The target is ureidoglycolate hydrolase from Alphaproteobacteria.

Target sequence: MIKSISVPIEPVSEDNFRSFGHIIAAPKKDPQFVGPGYSTWRYPLVLGGTADLTMLRHPFGPVVCNRFEKHPTITELRVPLDPVVSVVFVASTPDIPRPQDMKGFLVDGETAMLIERNIWHSASFPLDPRGAHFILISDRETEGELEEAGIDGVPSVYTQMVDWTGQYELVPDYSGLGESYDRLA

Starting minibinder sequence: MTLADIRALSAEEIEELYRSVRKKYSRAYREHGGVWRGTRKPFVSMLVMQSVFRKKFGREASIDEFILA

Predicted structure:
């Protein structure tokens, strides 16, 4: 019998995502550089080889998560292309994650995620029937290995995978979002 | 209405409140084009009600699966 584990969902922020990577959105801190008519904020994007740029689509469906992966040689960037909120699950443990190691975040369509190397991460789960599209930045070796392995294969060099099918699944608990607001309705 | 107020509601009351908030969400969404800051309060309210309902009554609410589920 599959064990369903309820995971508290938090609105993602720079502070609460710090152990997993970076959140890129309209910044509240001073820029590192100010030029004529522009300002820049720098983020650490690390790739092991030639950059791979793809458009990633995740379909709408129940937020039920039993698969995770991590990559030792890349930071993974997801830049939303739709005004769609998604749920994402991550873990920073170096070991195979247990359900209690997983953290859940609500990520809006104005916020990009830069996931650090060796951070366990799920797909994005869109909360809109349209689904969600992202620009995905990875590298050729990581994506090439995944494509060669396919749905049923097991990558081994650039990706480590966990599949809890038949054992565990994560589901979101949104009630904690109510503690972030004085009034809800 | 606060989280505590929502937790006190019956199944029928949460479903009715959800329908009301969904109307607010739909209006805000059309007006602002799905921009998070323009739809944030009703959207979060709907998510909270979904989780409260499931925890309190041990099942998913029937009305369109809260649309966002």
């Amino acid at each position: 019998m599959i064990k369903s584990i309820s995971v508290p969902i938090e609105p993602v922020s720079e502070d609460n995502f710090r152990s997993f990577g970076h959140i890129i959105a309209a910044p509240k801190k001073d820029p590192q550089f100010v030029g004529p008519g522009y300002s820049t904020w720098r983020y650490p994007l690390v790739l092991g080889g030639t950059a791979d740029l793809t458009m990633l689509r995740h379909p709408f469906g129940p937020v039920v998560c039993n698969r995770f992966e991590k990559h030792p040689t890349i930071t993974e960037l997801r830049v939303p292309l739709d005004p769609v909120v998604s749920v994402v699950f991550v873990a920073s443990t170096p070991d195979i994650p247990r359900p209690q190691d997983m953290k859940g975040f609500l990520v809006d369509g104005e916020t990009a995620m830069l996931i650090e190397r060796n951070i366990w991460h799920s797909a994005s789960f869109p909360l809109d029937p349209r689904g969600a599209h992202f620009i995905l930045i990875s590298d050729r070796e990581t994506e090439g290995e995944l494509e060669e392995a396919g749905i049923d294969g097991v990558p081994s060099v650039y990706t480590q995978m966990v599949d809890w099918t038949g054992q565990y699944e994560l589901v979101p608990d949104y009630s904690g979002l109510g503690e972030s607001y004085d009034r809800l309705a | 209405m606060t989280l505590a107020d929502i937790r006190a509601l019956s199944a029928e009351e949460i479903e009715e409140l959800y329908r009301s908030v969904r109307k607010k969400y739909s209006r805000a969404y059309r007006e602002h084009g799905g921009v998070w800051r323009g739809t944030r309060k009703p959207f979060v309210s709907m998510l909270v009600m979904q989780s409260v309902f499931r925890k309190k009554f041990g099942r998913e609410a029937s009305i369109d699966e809260f649309i966002l589920a």

Every structure and binding outcome here comes from prediction, and none has been measured.

Q: What do p.Leu3His in the binder's first helix and p.Val48Lys in its third do to the starting design?

A: Predicted binding is greatly reduced, and the design stays as it was. Val48 sits against the target's Ser175, Leu177 and Leu184, while Leu3 only grazes that area. The mutant has no reliable docked structure. Burying a charged lysine among leucines is a plausible cause, though the histidine may contribute.

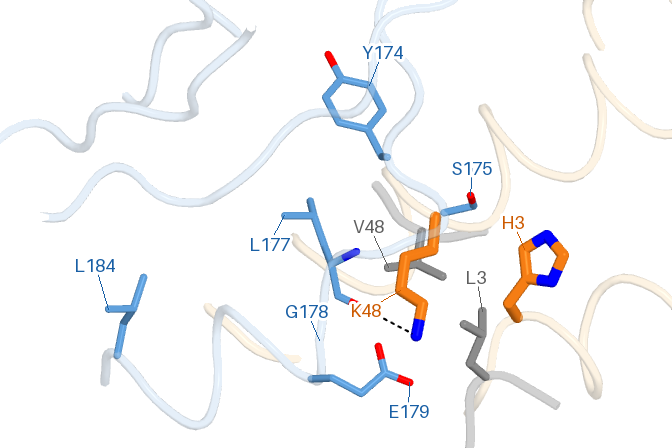
The p.Leu3His and p.Val48Lys mutations near target Ser175, Leu177 and Leu184, with old side chains gray, new ones orange and target residues blue. Here and below, any dashes link polar atoms that lie close in one sampled model; the discussion ignores those that don't recur across predictions.

Q: How does p.Lys55Asn, in the third helix, fare?

A: It ranks higher and becomes the best design so far. Lys55 forms a salt bridge with the target's Asp173 and a hydrogen bond to its Ser175, whereas asparagine makes just a hydrogen bond to Asp173. A short, neutral hydrogen-bond donor apparently suits this spot better than a long, flexible charge.

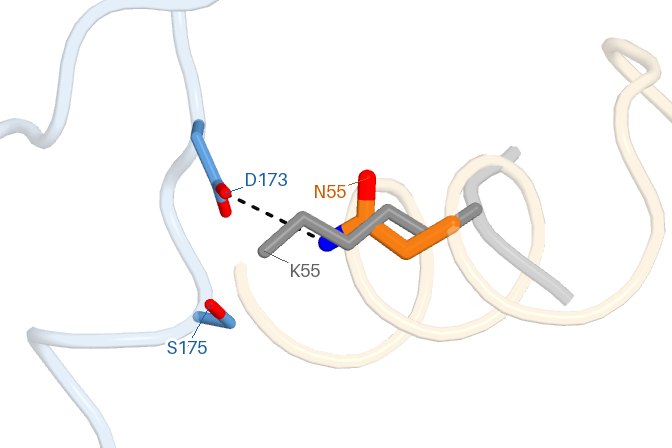
The p.Lys55Asn mutation beside target Asp173 and Ser175.

Q: What about p.Phe66Trp, in a loop near the binder's C-terminus?

A: Predicted binding is essentially unchanged, so phenylalanine stays. It only brushes the target's Phe60 and Pro129, and the larger tryptophan finds no lasting contact, which suggests that little depends on this ring.

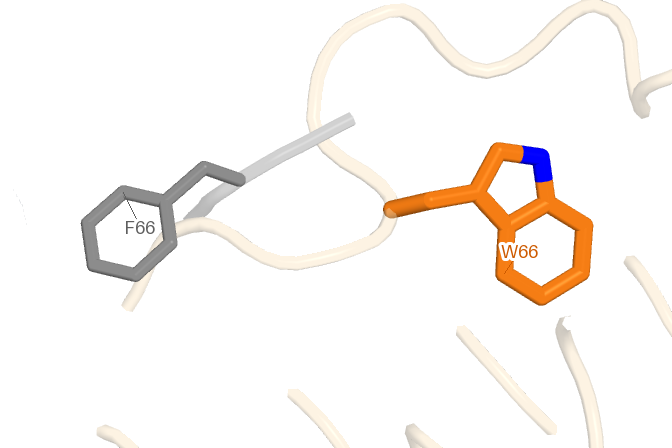
The p.Phe66Trp mutation, with the old binder laid onto the new pose and no target residue close enough to draw.

Q: What happens with p.Arg40Met and p.Val48Met, both in the third helix?

A: The pair ranks lower and is dropped. Met40 rests on the target's Tyr181, which arginine hardly reaches. Met48 keeps valine's contact with target Leu177 but trades Leu184 for Ser175 and Gly178. The binder's Met1 also loses its backbone hydrogen bond to Leu184, and its Leu3 leaves target Gly178 and Glu179. The longer residue at 48 may displace the binder's N-terminus.

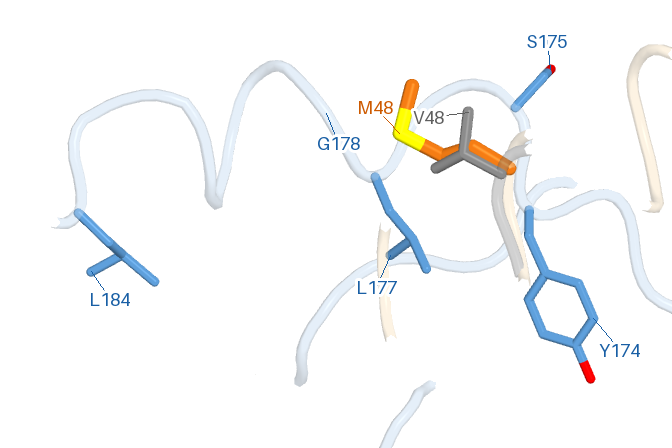
The p.Val48Met mutation among target Ser175, Leu177, Gly178 and Leu184.

Q: How do p.Leu47Tyr and p.Asn55Gln change the picture?

A: They are predicted to be very harmful, and neither is kept. Before the change, Leu47 nestles against the target's Leu127 and Tyr174, and Asn55 bonds to its Asp173. Afterwards the binder cannot be placed with confidence. Tyrosine may be too bulky and polar for that hydrophobic patch, but the longer glutamine could share the blame.

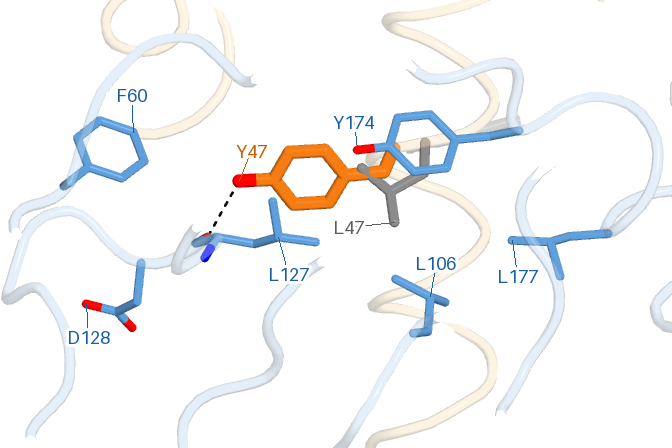
The p.Leu47Tyr mutation near target Leu106, Leu127, Tyr174 and Leu177.

Q: What comes of p.Val48Leu with p.Phe66Met?

A: This pair is expected to reduce affinity and is set aside. Like methionine before it, Leu48 touches the target's Ser175, Leu177 and Gly178 but not Leu184, and the binder's Met1 and Leu3 lose the same contacts as in that round. Met66 has no stable partner. The repeated pattern points toward crowding at position 48, without proving it.

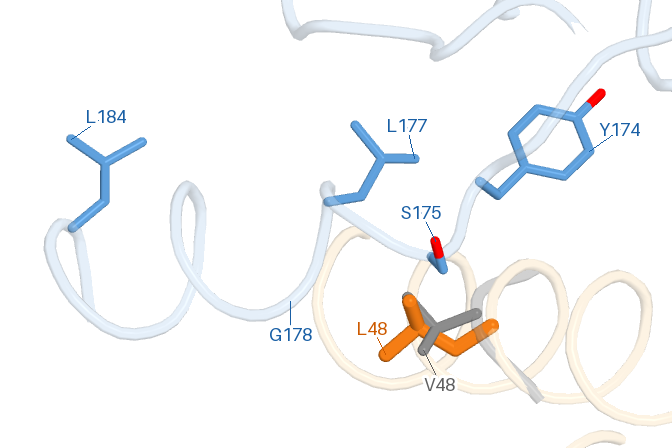
The p.Val48Leu mutation among target Ser175, Leu177, Gly178 and Leu184.

Q: What is the effect of p.Ser51Val, in the third helix?

A: The design ranks far lower, so serine remains. Ser51 fits against the target's Asp173, Tyr174 and Ser175 and hydrogen-bonds to the Tyr174 backbone. With valine, no dependable complex emerges. Valine lacks the hydroxyl and adds a branch, so both the lost bond and a tight fit probably matter.

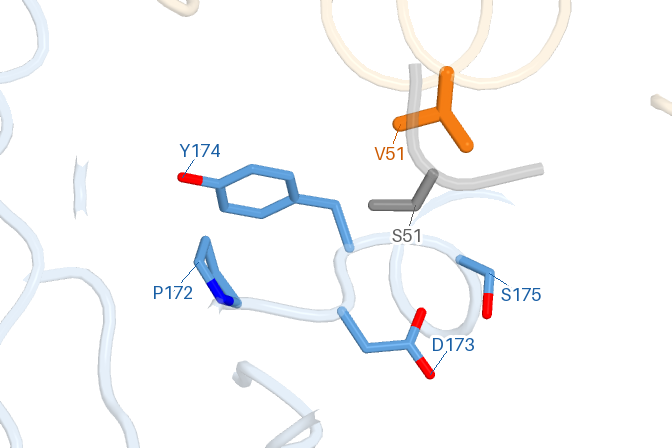
The p.Ser51Val mutation beside target Pro172, Asp173, Tyr174 and Ser175.

Q: How about p.Val21Glu in the second helix with p.Ser45Gly in the third?

A: Together they are predicted to be harmless, but are not adopted. Glycine gives up serine's hydrogen bond to the backbone of target Leu184 and most of its packing there. Glu21 settles against target Ala185, which valine only skims. That gain and small ones elsewhere may offset the loss.

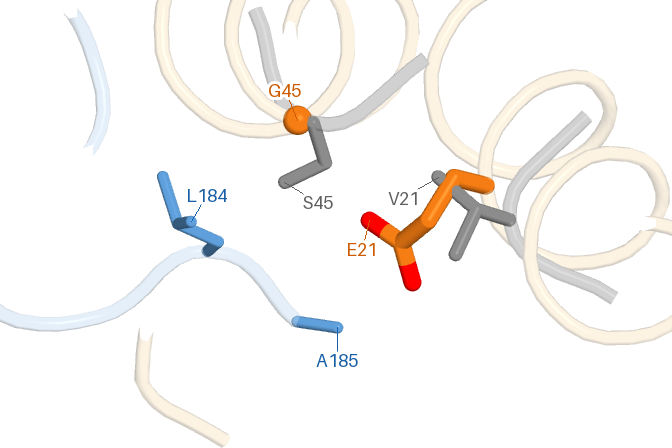
The p.Val21Glu and p.Ser45Gly mutations near target Leu184 and Ala185.

Q: What do p.Leu3Phe and the loop mutation p.Leu68Ile do?

A: Predicted binding is reduced, and both leucines stay. Phe3 keeps target Gly178 but exchanges Glu179 for Tyr181, while Ile68 holds target Pro129 and loses Asp128. The binder's Ser45 bond and Val48 packing with target Leu184 disappear, as does its Leu17 contact with Ala185. The ring may be nudging the target's tail away.

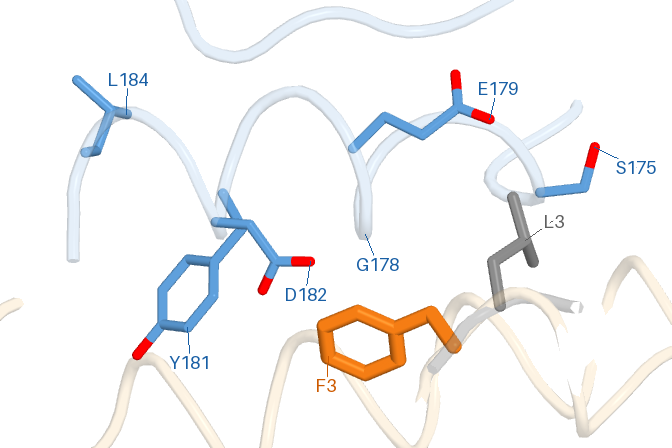
The p.Leu3Phe mutation near target Gly178, Glu179, Tyr181 and Leu184.

Q: How do p.Arg37Phe and p.Ser45Thr, both in the third helix, turn out?

A: They are expected to enhance affinity, and both enter the best design so far. Phe37 abandons arginine's salt bridge to target Glu110 and finds no steady partner, but the backbone of the binder's Trp36 now bonds to Glu110. Thr45 preserves serine's hydrogen bond and packing with target Leu184, and the binder's Met1 gains contact with Ala185, although a few other contacts lapse. Threonine's extra methyl may suit the nonpolar tail, but neither mutation can be credited alone.

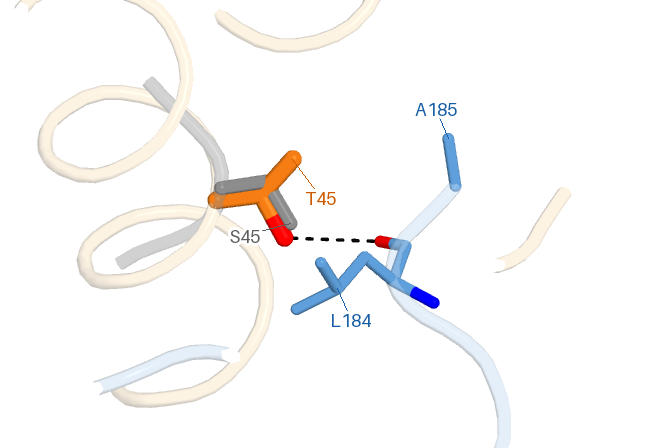
The p.Ser45Thr mutation beside target Leu184 and Ala185.

Q: What follows from p.Val48Ile with p.Leu68Lys?

A: The design ranks lower, and the mutations are discarded. Ile48 adds target Leu184 to valine's current partners, Ser175 and Leu177, but the binder's Leu3 loses Gly178 and Leu184, and its Leu17 loses Ala185. Lys68 gives up leucine's contact with target Asp128. Once more, extra bulk at 48 may come at a neighbor's expense, though the lysine could also be responsible.

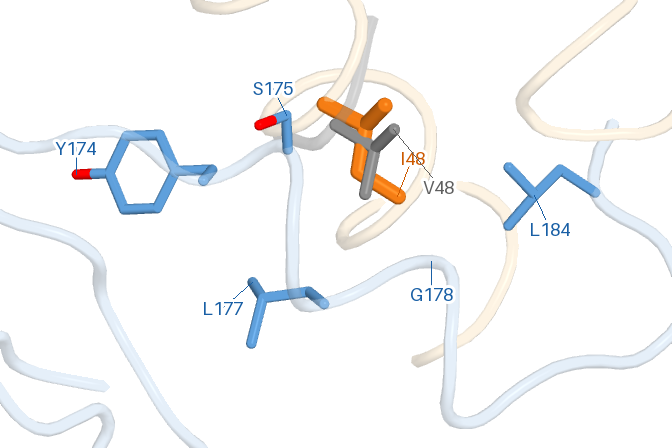
The p.Val48Ile mutation among target Ser175, Leu177 and Leu184.

Q: What does p.Lys41Tyr do in the third helix?

A: It leaves predicted binding about the same and is not retained. Lys41 lies along the target's Tyr181 and Leu184 and bonds to its Arg183 backbone, while tyrosine keeps only Tyr181. New contacts from the binder's Arg40 to Tyr181 and from its Thr45 to target Ala185 may compensate.

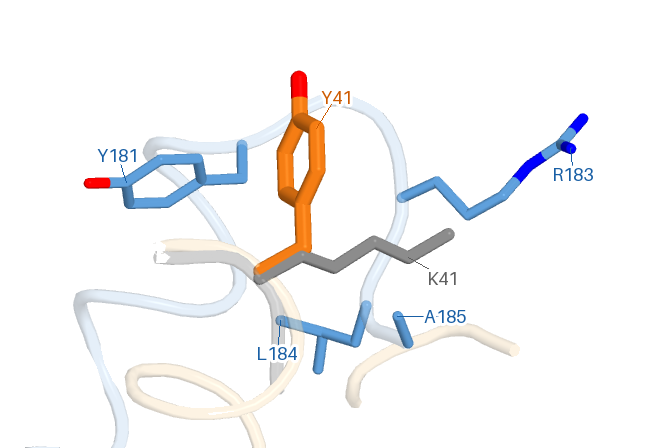
The p.Lys41Tyr mutation near target Tyr181, Arg183 and Leu184.

Q: What about p.Val35Arg, in the loop before the third helix, with p.Met49Leu within that helix?

A: The pair is predicted to be helpful and is carried forward. Valine and arginine alike scarcely touch the target's Glu110, and neither residue at 49 makes a persistent contact. A positive charge near a glutamate could help, but the contacts do not explain the gain.

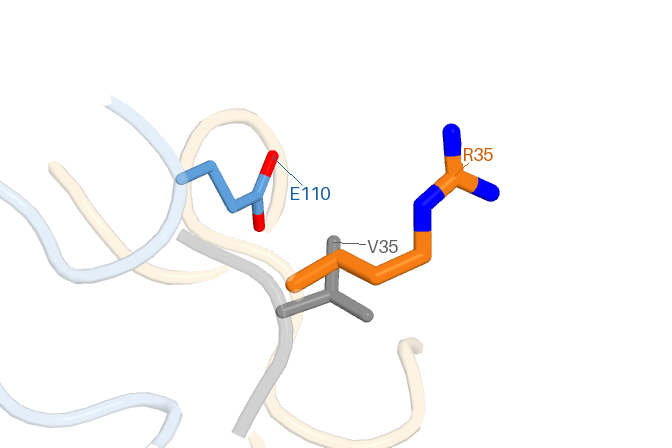
The p.Val35Arg mutation near target Glu110.

Q: How do p.Arg27Lys in the second helix and the loop mutation p.Ile67Val compare with the best design so far?

A: They rank about level with it and are left out. Position 27 keeps its positive charge and has no lasting target contact either way. Val67 just grazes target Phe60, which isoleucine does not steadily reach. Both changes are conservative and seem too peripheral to matter.

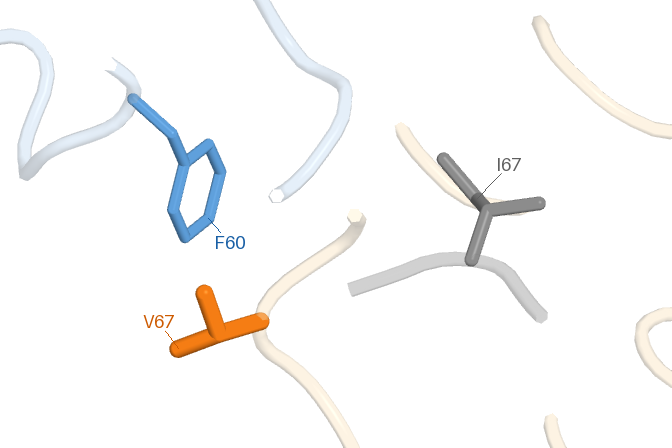
The p.Ile67Val mutation near target Phe60, with the old binder laid onto the new pose.

Q: What is the result of p.Tyr29Thr, in the second helix?

A: Predicted binding is about unchanged, and tyrosine stays. Although Tyr29 hydrogen-bonds to the target's Asp128 and Arg130 in the starting design, by now it only skims Pro83 and Arg130. Threonine makes no regular contact, so the ring looks dispensable here.

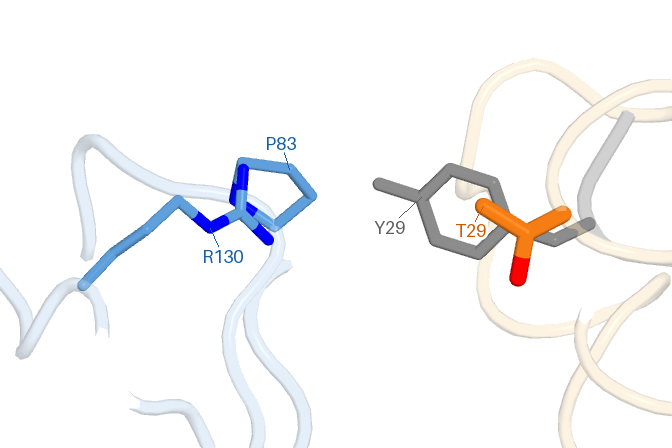
The p.Tyr29Thr mutation near target Pro83 and Arg130.

Q: What happens with p.Leu3Glu and the loop mutation p.Glu65Ile?

A: They are predicted to be harmful and are not kept. Leu3 covers the target's Gly178 and Leu184, whereas Glu3 shifts to Ser175 and puts its negative charge near target Glu179. The binder's Lys41 also loses target Tyr181 and Arg183. Position 65 has no steady contact in either form, so charge repulsion at position 3 is the likelier cause.

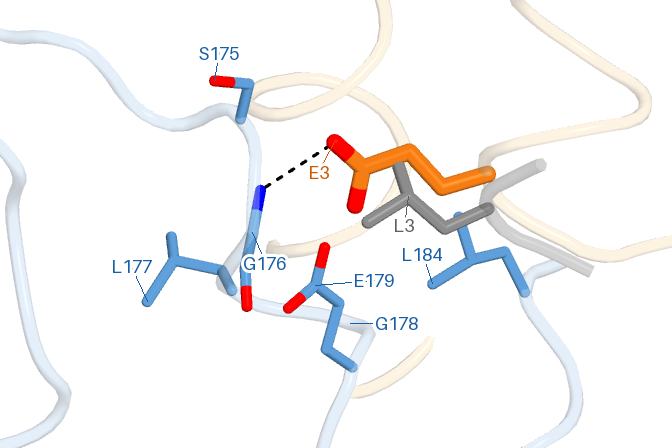
The p.Leu3Glu mutation near target Ser175, Gly178, Glu179 and Leu184.

Q: Which design is best overall?

A: The one carrying p.Val35Arg, p.Arg37Phe, p.Ser45Thr, p.Met49Leu and p.Lys55Asn. It ranks far higher than the starting design, and its interface is predicted with confidence.

Final sequence: MTLADIRALSAEEIEELYRSVRKKYSRAYREHGGRWFGTRKPFVTMLVLQSVFRNKFGREASIDEFILA

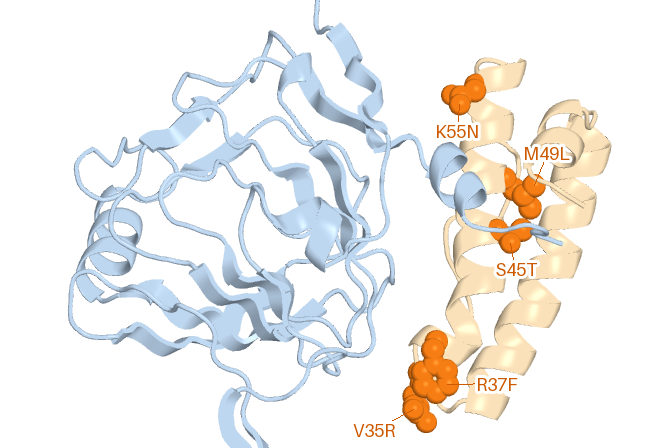
The whole final complex, with the target pale blue, the binder pale orange and side chains that differ from the start as orange spheres.

Q: What does this target want from a binder?

A: The predictions favor a helix lying along the target's C-terminal stretch, from Pro172 to Ala185, and the hydrophobic patch beside it. The binder's Trp36, Phe43 and Leu47 supply nonpolar bulk for the patch formed by target Val85, Leu106 and Leu127, while its Val44 and Val48 meet target Leu177. The binder's Met1, Leu3, Ile6 and Leu17 hold the target's Leu184 and Ala185.

Small polar side chains are favored along the same helix: serine at 51 for the target's Tyr174 backbone, asparagine at 55 for its Asp173 and, less strictly, threonine at 45 for its Leu184 backbone. The binder's Arg54 adds a bond to the backbone of target Pro172. Neither starting salt bridge appears necessary, and binder positions 27, 29, 41, 66 and 67 tolerate the changes tried in the rounds that rank level.

The clearest thing to avoid is valine in place of Ser51. The predictions also disfavor anything larger than valine at 48, tyrosine at 47, and a ring or negative charge at 3, although each of these is seen only alongside a second mutation.